The target is an HxlR family transcriptional regulator from Alphaproteobacteria.

Target sequence: MIISLSQYGTLRFNELKRNLGISQRMLSRTLRELERDGLVNRTYHPTIPPKVEYNLTSMGESFREPVNALGQWALENLVTIDAARETYDAAAEANAS

Starting minibinder: SSALARRQMKAGQRFLKGFFDSLIRAVDARESLSEKKKKKKKEKIQRVENKFLVLLVMIMKNQ

Co-folded model of the target and the binder:
């Protein structure tokens, strides 16, 4: 079984990139800043080819509960927000005419 | 669970992008700031947004 570092690193990196809709340069910069903040670990494996992996630190994992709550809140409320925006936009259009 | 986590991730991303877009528009509306200062503030806001979005994806994808 042969699994190259570029496949592992690229797959995880590319998965993040696909879900975020940001450039590779911006994602790389953001990951470096998260590493600098102590939220993400970067691990380099000097294999052939080399392997780079990212994982959450203990402090990064502590963000799980707040992030999960945000996601749940967003899922429960975005439809209501959309409806409110529709009402606001309709009233604004009527006043403009 | 996995389907739910994906839906929560996309909803969280959508809310965060809207929230940060509103902050960026507020910076653009400030007449007291030069264009150079507006650009710097918007870049700072964008970097914070990117951090939240990356963390959101990493957390939700690892459930």
């Amino acid at each position: 079984m042969i699994i190259s570092l570029s496949q592992y690193g690229t797959l995880r990196f590319n998965e993040l990139k696909r879900n975020l809709g940001i450039s590779q340069r911006m994602l790389s910069r953001t990951l470096r800043e998260l590493e600098r903040d102590g939220l993400v670990n970067r691990t380099y494996h000097p294999t052939i080819p080399p392997k780079v992996e990212y994982n959450l630190t203990s402090m990064g994992e502590s963000f799980r509960e707040p992030v999960n709550a945000l996601g749940q809140w967003a899922l429960e409320n975005l439809v209501t927000i959309d409806a409110a925006r529709e009402t606001y936009d309709a009233a604004a259009e009527a006043n403009a005419s | 669970s996995s389907a739910l986590a994906r839906r929560q991730m996309k909803a969280g991303q959508r809310f965060l992008k809207g929230f940060f877009d509103s902050l960026i528009r507020a910076v653009d509306a400030r007449e007291s700031l030069s264009e150079k200062k507006k650009k710097k503030k918007k870049e700072k806001i964008q970097r914070v947004e990117n951090k939240f979005l990356v963390l959101l994806v990493m957390i939700m994808k690892n459930q």

All structures and binding outcomes here are computed predictions, and none has been measured.

## Mutant 1: N62T

How does N62T affect the favourability of binding? Prediction: it goes up.

Near the end of the binder's second helix, N62 only grazes the target's R64, whereas threonine hydrogen-bonds to it. That bond plausibly outweighs the contacts lost elsewhere, between binder Q8 and target L75, and between binder L53 and V54 and target L20. This mutant becomes the working design.

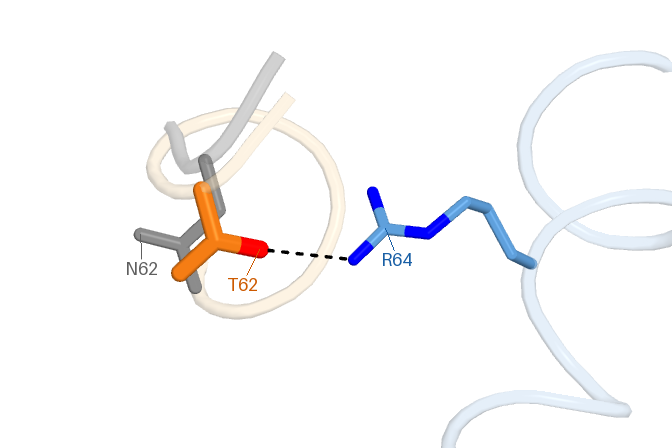
N62T beside target R64, with the old side chain gray, the new one orange and target residues blue. Only one of the repeated predictions is pictured each time, with dashes for its possible hydrogen bonds; a bond that most other predictions lack is treated as absent in the text.

## Mutant 2: R14D

Is binding worse or better with R14D? Prediction: far worse.

R14, in the binder's first helix, lies against target L78 and forms a salt bridge with target D82. Aspartate holds neither contact, probably because it is too short and carries the same charge as D82. Binder R7, M9 and Q13 also lose contacts, though Q8 regains target L75. R14 stays.

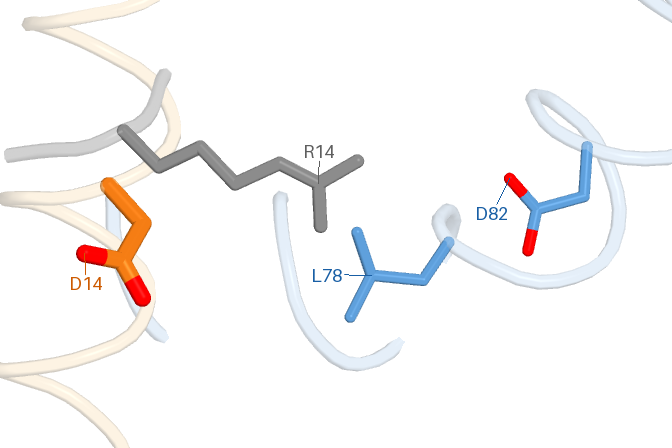
R14D with target L78 and D82.

## Mutant 3: V57S

Is V57S a help, a hindrance or neither for binding? Prediction: a major hindrance.

V57, in the binder's second helix, nestles against target N19 and L20. Serine gives up both and just brushes target L16. Binder M9 and Q13 also let go of N19, while Q8 and V54 recover contacts. A small polar side chain seems a poor substitute for valine's hydrocarbon surface, and V57 is kept.

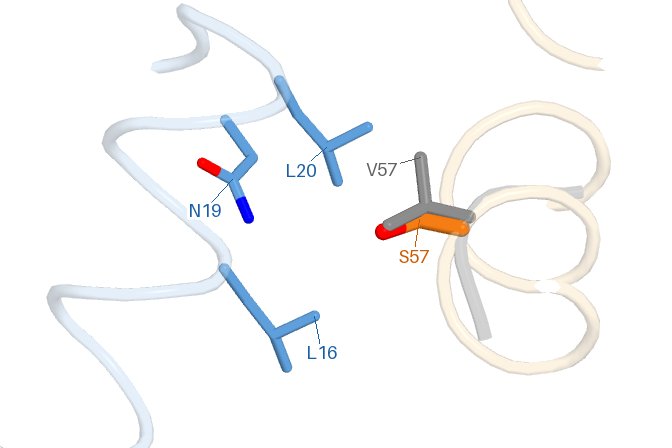
V57S with target L16, N19 and L20.

## Mutant 4: M60F

Would M60F be preferred over the working design? Prediction: yes, it binds better.

Binder M60, further along the second helix, rests on target V67. Phenylalanine keeps that contact and also reaches target G71. Glycine has no side chain, so it likely leaves a shallow space on the target helix that a flat ring can cover. The working design now carries N62T+M60F.

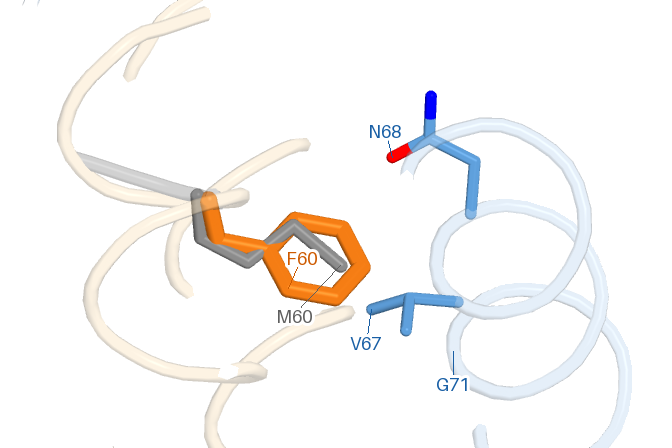
M60F with target V67, N68 and G71.

## Mutant 5: T62N

What does T62N do to the favourability of binding? Prediction: it goes down.

In the working design, binder T62 touches target G9 and L11 as well as hydrogen-bonding to R64. Restoring asparagine leaves only a glancing contact with R64, and neighbouring binder Q63 loses its hydrogen bond to target N68. Threonine appears to fit because it offers both a hydroxyl and a methyl group, and it stays.

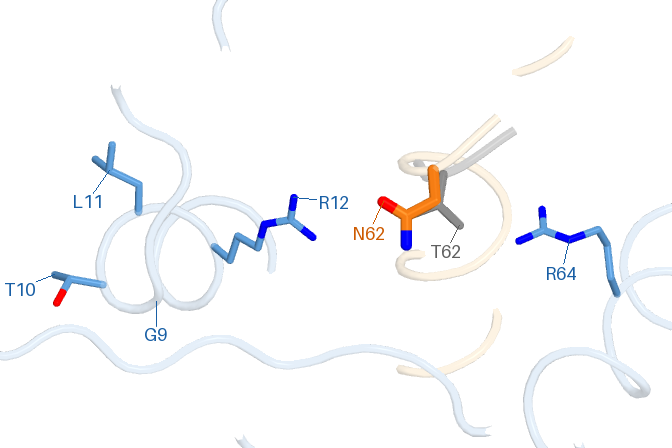
T62N with target G9, T10, L11, R12 and R64.

## Mutant 6: R14K

Does R14K make binding worse or better? Prediction: neither; it is about the same.

Lysine reproduces what the binder's arginine does, lying along target L78 and pairing with target D82. Taken with R14D, this suggests that the position needs reach and a positive charge, which either residue supplies. The working design keeps R14.

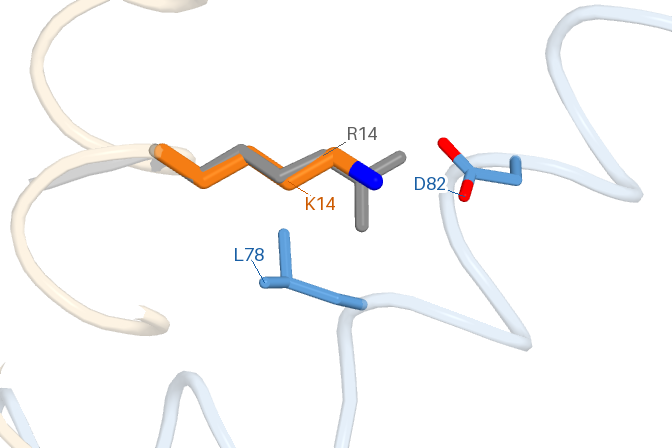
R14K with target L78 and D82.

## Mutant 7: F15M

What is the verdict on F15M for binding? Prediction: a hindrance.

F15, in the binder's first helix, sits among the target's hydrophobic L70, W73 and I81. Methionine keeps W73 and picks up A74 but loses the other two, and binder F60 slips away from target G71. Both side chains are nonpolar, so the ring's breadth and rigidity probably make the difference. F15 remains.

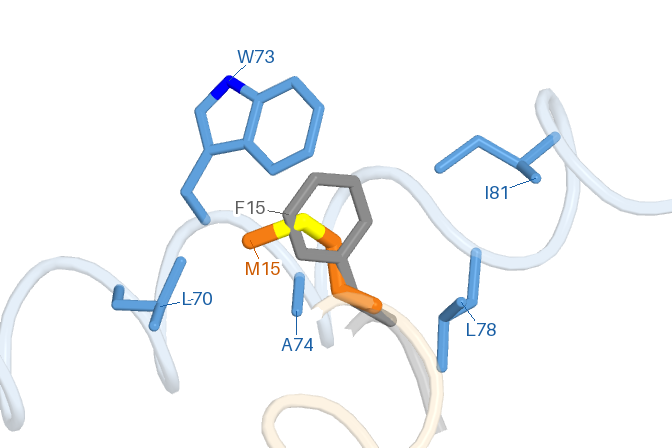
F15M with target L70, W73, A74, L78 and I81.

## Mutant 8: V57N

Would V57N engage the target better than the working design? Prediction: no, the working design binds far better.

Asparagine touches target L16 and hydrogen-bonds to target N19, but abandons valine's contact with L20. Elsewhere, binder L53 reaches target L20, and binder K61 trades target L11 for a salt bridge with E15. Binder R47 loses its salt bridge to target E33, and binder F60 leaves target G71.

As with serine, the likely problem is a polar group where nonpolar packing is needed, even with a new hydrogen bond on offer. V57 stays.

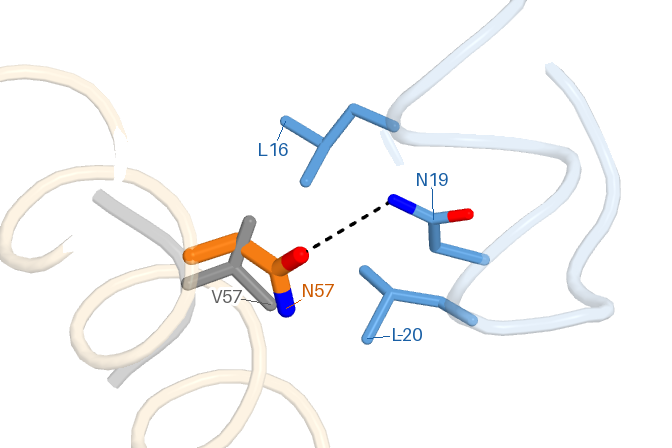
V57N with target L16, N19 and L20.

## Mutant 9: Q8H

How does the favourability of binding respond to Q8H? Prediction: it falls.

Q8, in the binder's first helix, touches target G71 and hydrogen-bonds to target Q72. Histidine touches both and adds L75, but makes no such bond. Its stiff ring may suit this spot less well than a flexible chain, although the contacts do not settle the cause. Q8 is retained.

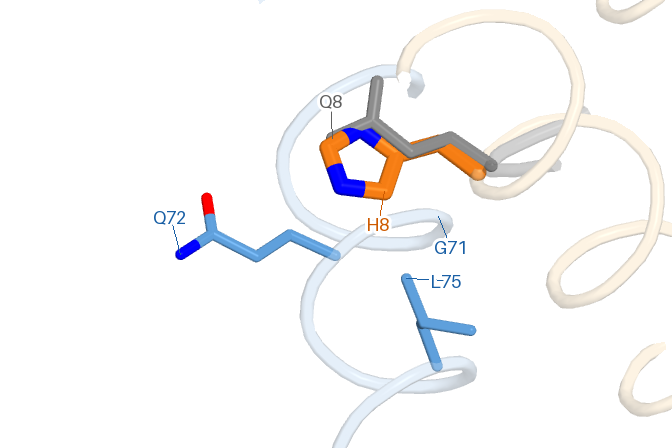
Q8H with target G71, Q72 and L75.

## Mutant 10: K61L

Is binding worse or better with K61L? Prediction: better.

Binder K61, late in the second helix, contacts target L11 and N19, and its starting salt bridge with target E15 is absent in the working design. Leucine keeps the same neighbours, plausibly suiting them better because it brings no charge to partly bury. Elsewhere, binder R6 gains a hydrogen bond to target N19, while binder V54 and M58 reach target L27 and L16, respectively. The working design becomes N62T+M60F+K61L.

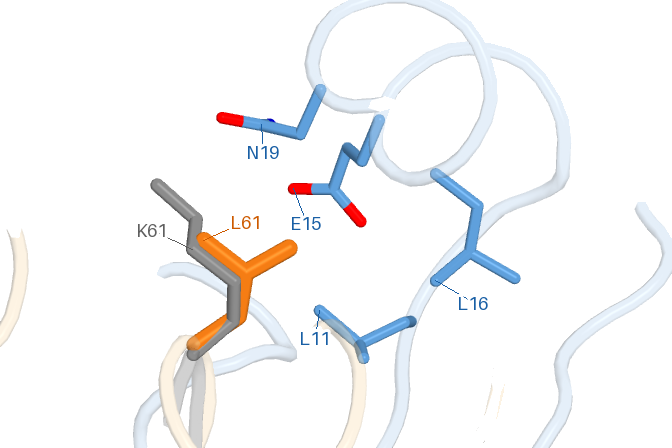
K61L with target L11, E15, L16 and N19.

## Mutant 11: V54E

Does V54E help binding, hinder it or do neither? Prediction: it hinders it severely.

Binder V54, in the second helix, is surrounded by target L20, L27, T30 and L34. The glutamate mutant cannot be placed reliably on the target, so its contacts are unknown. The likely cost is forcing a longer, charged side chain into a mostly hydrophobic pocket. V54 is kept.

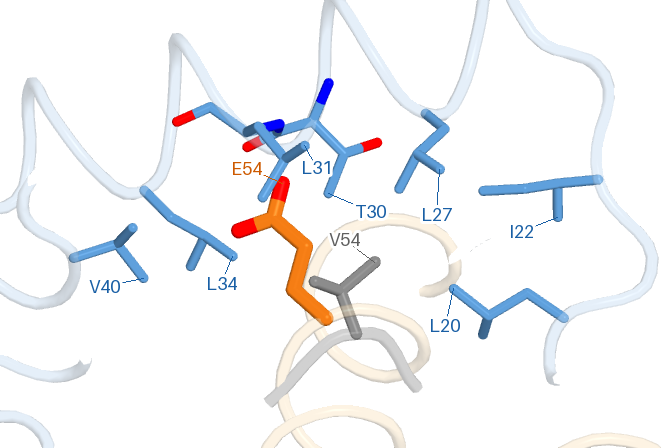
V54E laid onto the earlier design's pose, with target L20, I22, L27, T30, L31, L34 and V40.

## Mutant 12: Q13K

Is Q13K preferable to the working design? Prediction: no; neither clearly binds better.

Q13, in the binder's first helix, hydrogen-bonds to the backbone of target N19, and lysine does too. A long hydrogen-bond donor seems to be enough here. Binder Q8 regains a bond to target Q72 and binder V54 loses target L27, with little predicted net effect. Q13 stays.

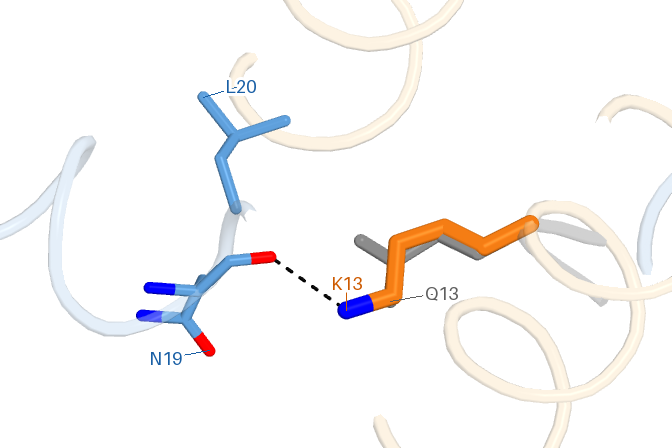
Q13K with target N19 and L20.

## Mutant 13: K17R

How does K17R change the favourability of binding? Prediction: it is essentially unaffected.

K17, in the binder's first helix, has no lasting partner on the target, and arginine merely skims target G21. Exchanging positive side chains at the rim of the interface apparently offers little. K17 remains.

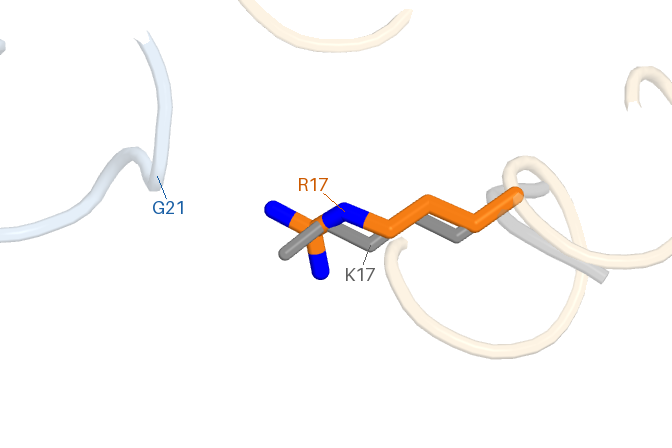
K17R with target G21.

## Mutant 14: A3P

Is binding worse or better with A3P? Prediction: neither; it hardly changes.

Neither alanine nor proline makes a stable target contact at this binder position, though binder K51 loses touch with target T30. Proline often disrupts helices but is usually tolerated in the opening turn, where it sits here. The working design keeps A3.

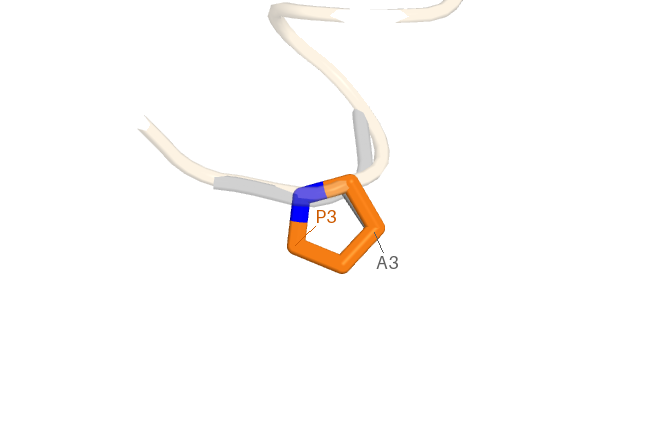
A3P, with no target residue close enough to be drawn.

## Mutant 15: Q8K

Is Q8K a help or a hindrance for binding? Prediction: neither, really.

In the current working design, binder Q8 rests against target G71 and Q72 without a hydrogen bond, and lysine does the same. Set beside Q8H, this hints that a slender, flexible side chain matters more here than a particular polar tip. Q8 stays.

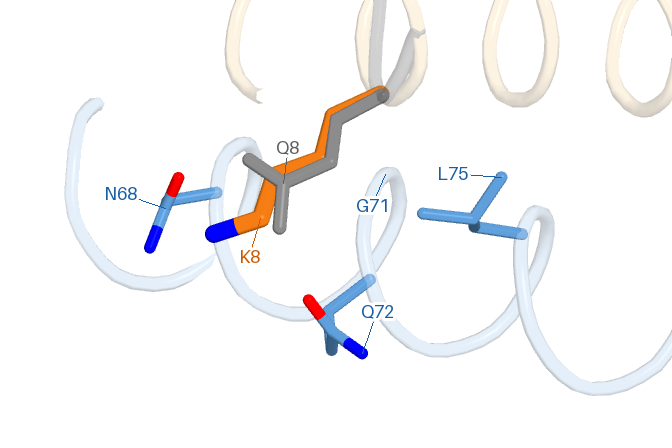
Q8K with target N68, G71, Q72 and L75.

## Mutant 16: R14K

Would R14K be preferred now that the working design includes L61? Prediction: no; the two bind about equally.

Lysine again preserves the contact with target L78 and the salt bridge to D82. It avoids the arginine's close approach to the target's positive R85, but binder R25 now comes near R85 instead, so any repulsion may simply move. R14 is retained.

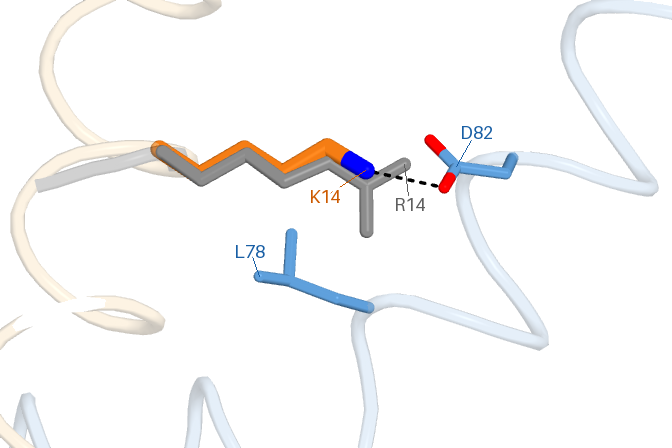
R14K with target L78 and D82.

## Mutant 17: M58F

How is the favourability of binding affected by M58F? Prediction: it stays about level.

M58, in the binder's second helix, reaches into a pocket formed by target L11, L16, V40, Y54, N55 and L56. Phenylalanine keeps all of these except V40. The pocket seems to accept either large nonpolar side chain, and M58 stays.

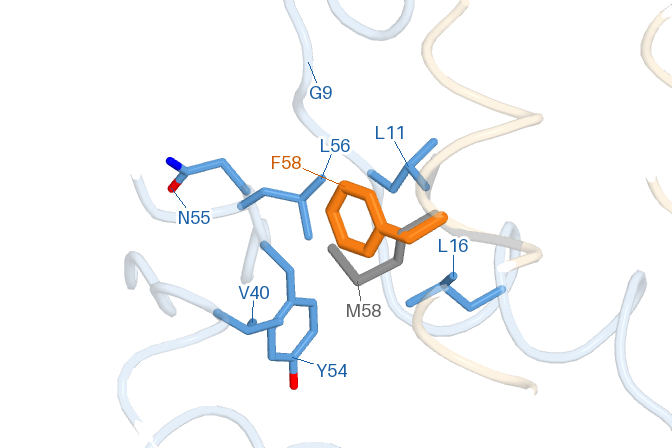
M58F with target G9, L11, L16, V40, Y54, N55 and L56.

## What the predictions favor

The best design carries M60F+K61L+N62T and is predicted to bind far better than the starting minibinder, with a confidently modelled interface.

Final sequence: SSALARRQMKAGQRFLKGFFDSLIRAVDARESLSEKKKKKKKEKIQRVENKFLVLLVMIFLTQ

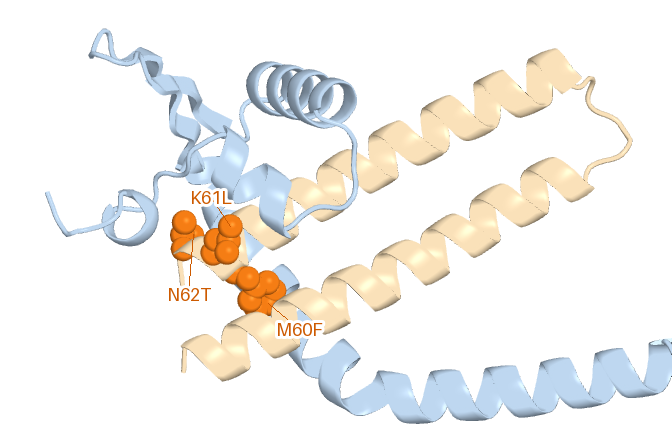
The final complex, with the target pale blue, the binder pale orange and side chains that differ from the start as orange spheres.

The predictions favor a largely hydrophobic face on the binder's second helix. That means compact nonpolar residues at 54 and 57, against the target patch around L20, and a large nonpolar one at 58, in the pocket by target Y54. Binder L55 and I59 extend this face over target F63, though neither is varied here. At the helix's end, the models prefer phenylalanine at 60 over target V67 and G71, leucine at 61 beside target L11, and threonine at 62 bonding to target R64.

On the binder's first helix, they favor an aromatic ring at 15 against target L70, W73 and I81, and arginine or lysine at 14 to pair with target D82. Glutamine and lysine both serve at 8 and 13, while the changes at 3 and 17 make little difference.

The clearest things to avoid are an acidic residue at binder position 14 or 54 and a polar one at 57. Methionine at 15, histidine at 8 and asparagine at 62 carry smaller predicted costs.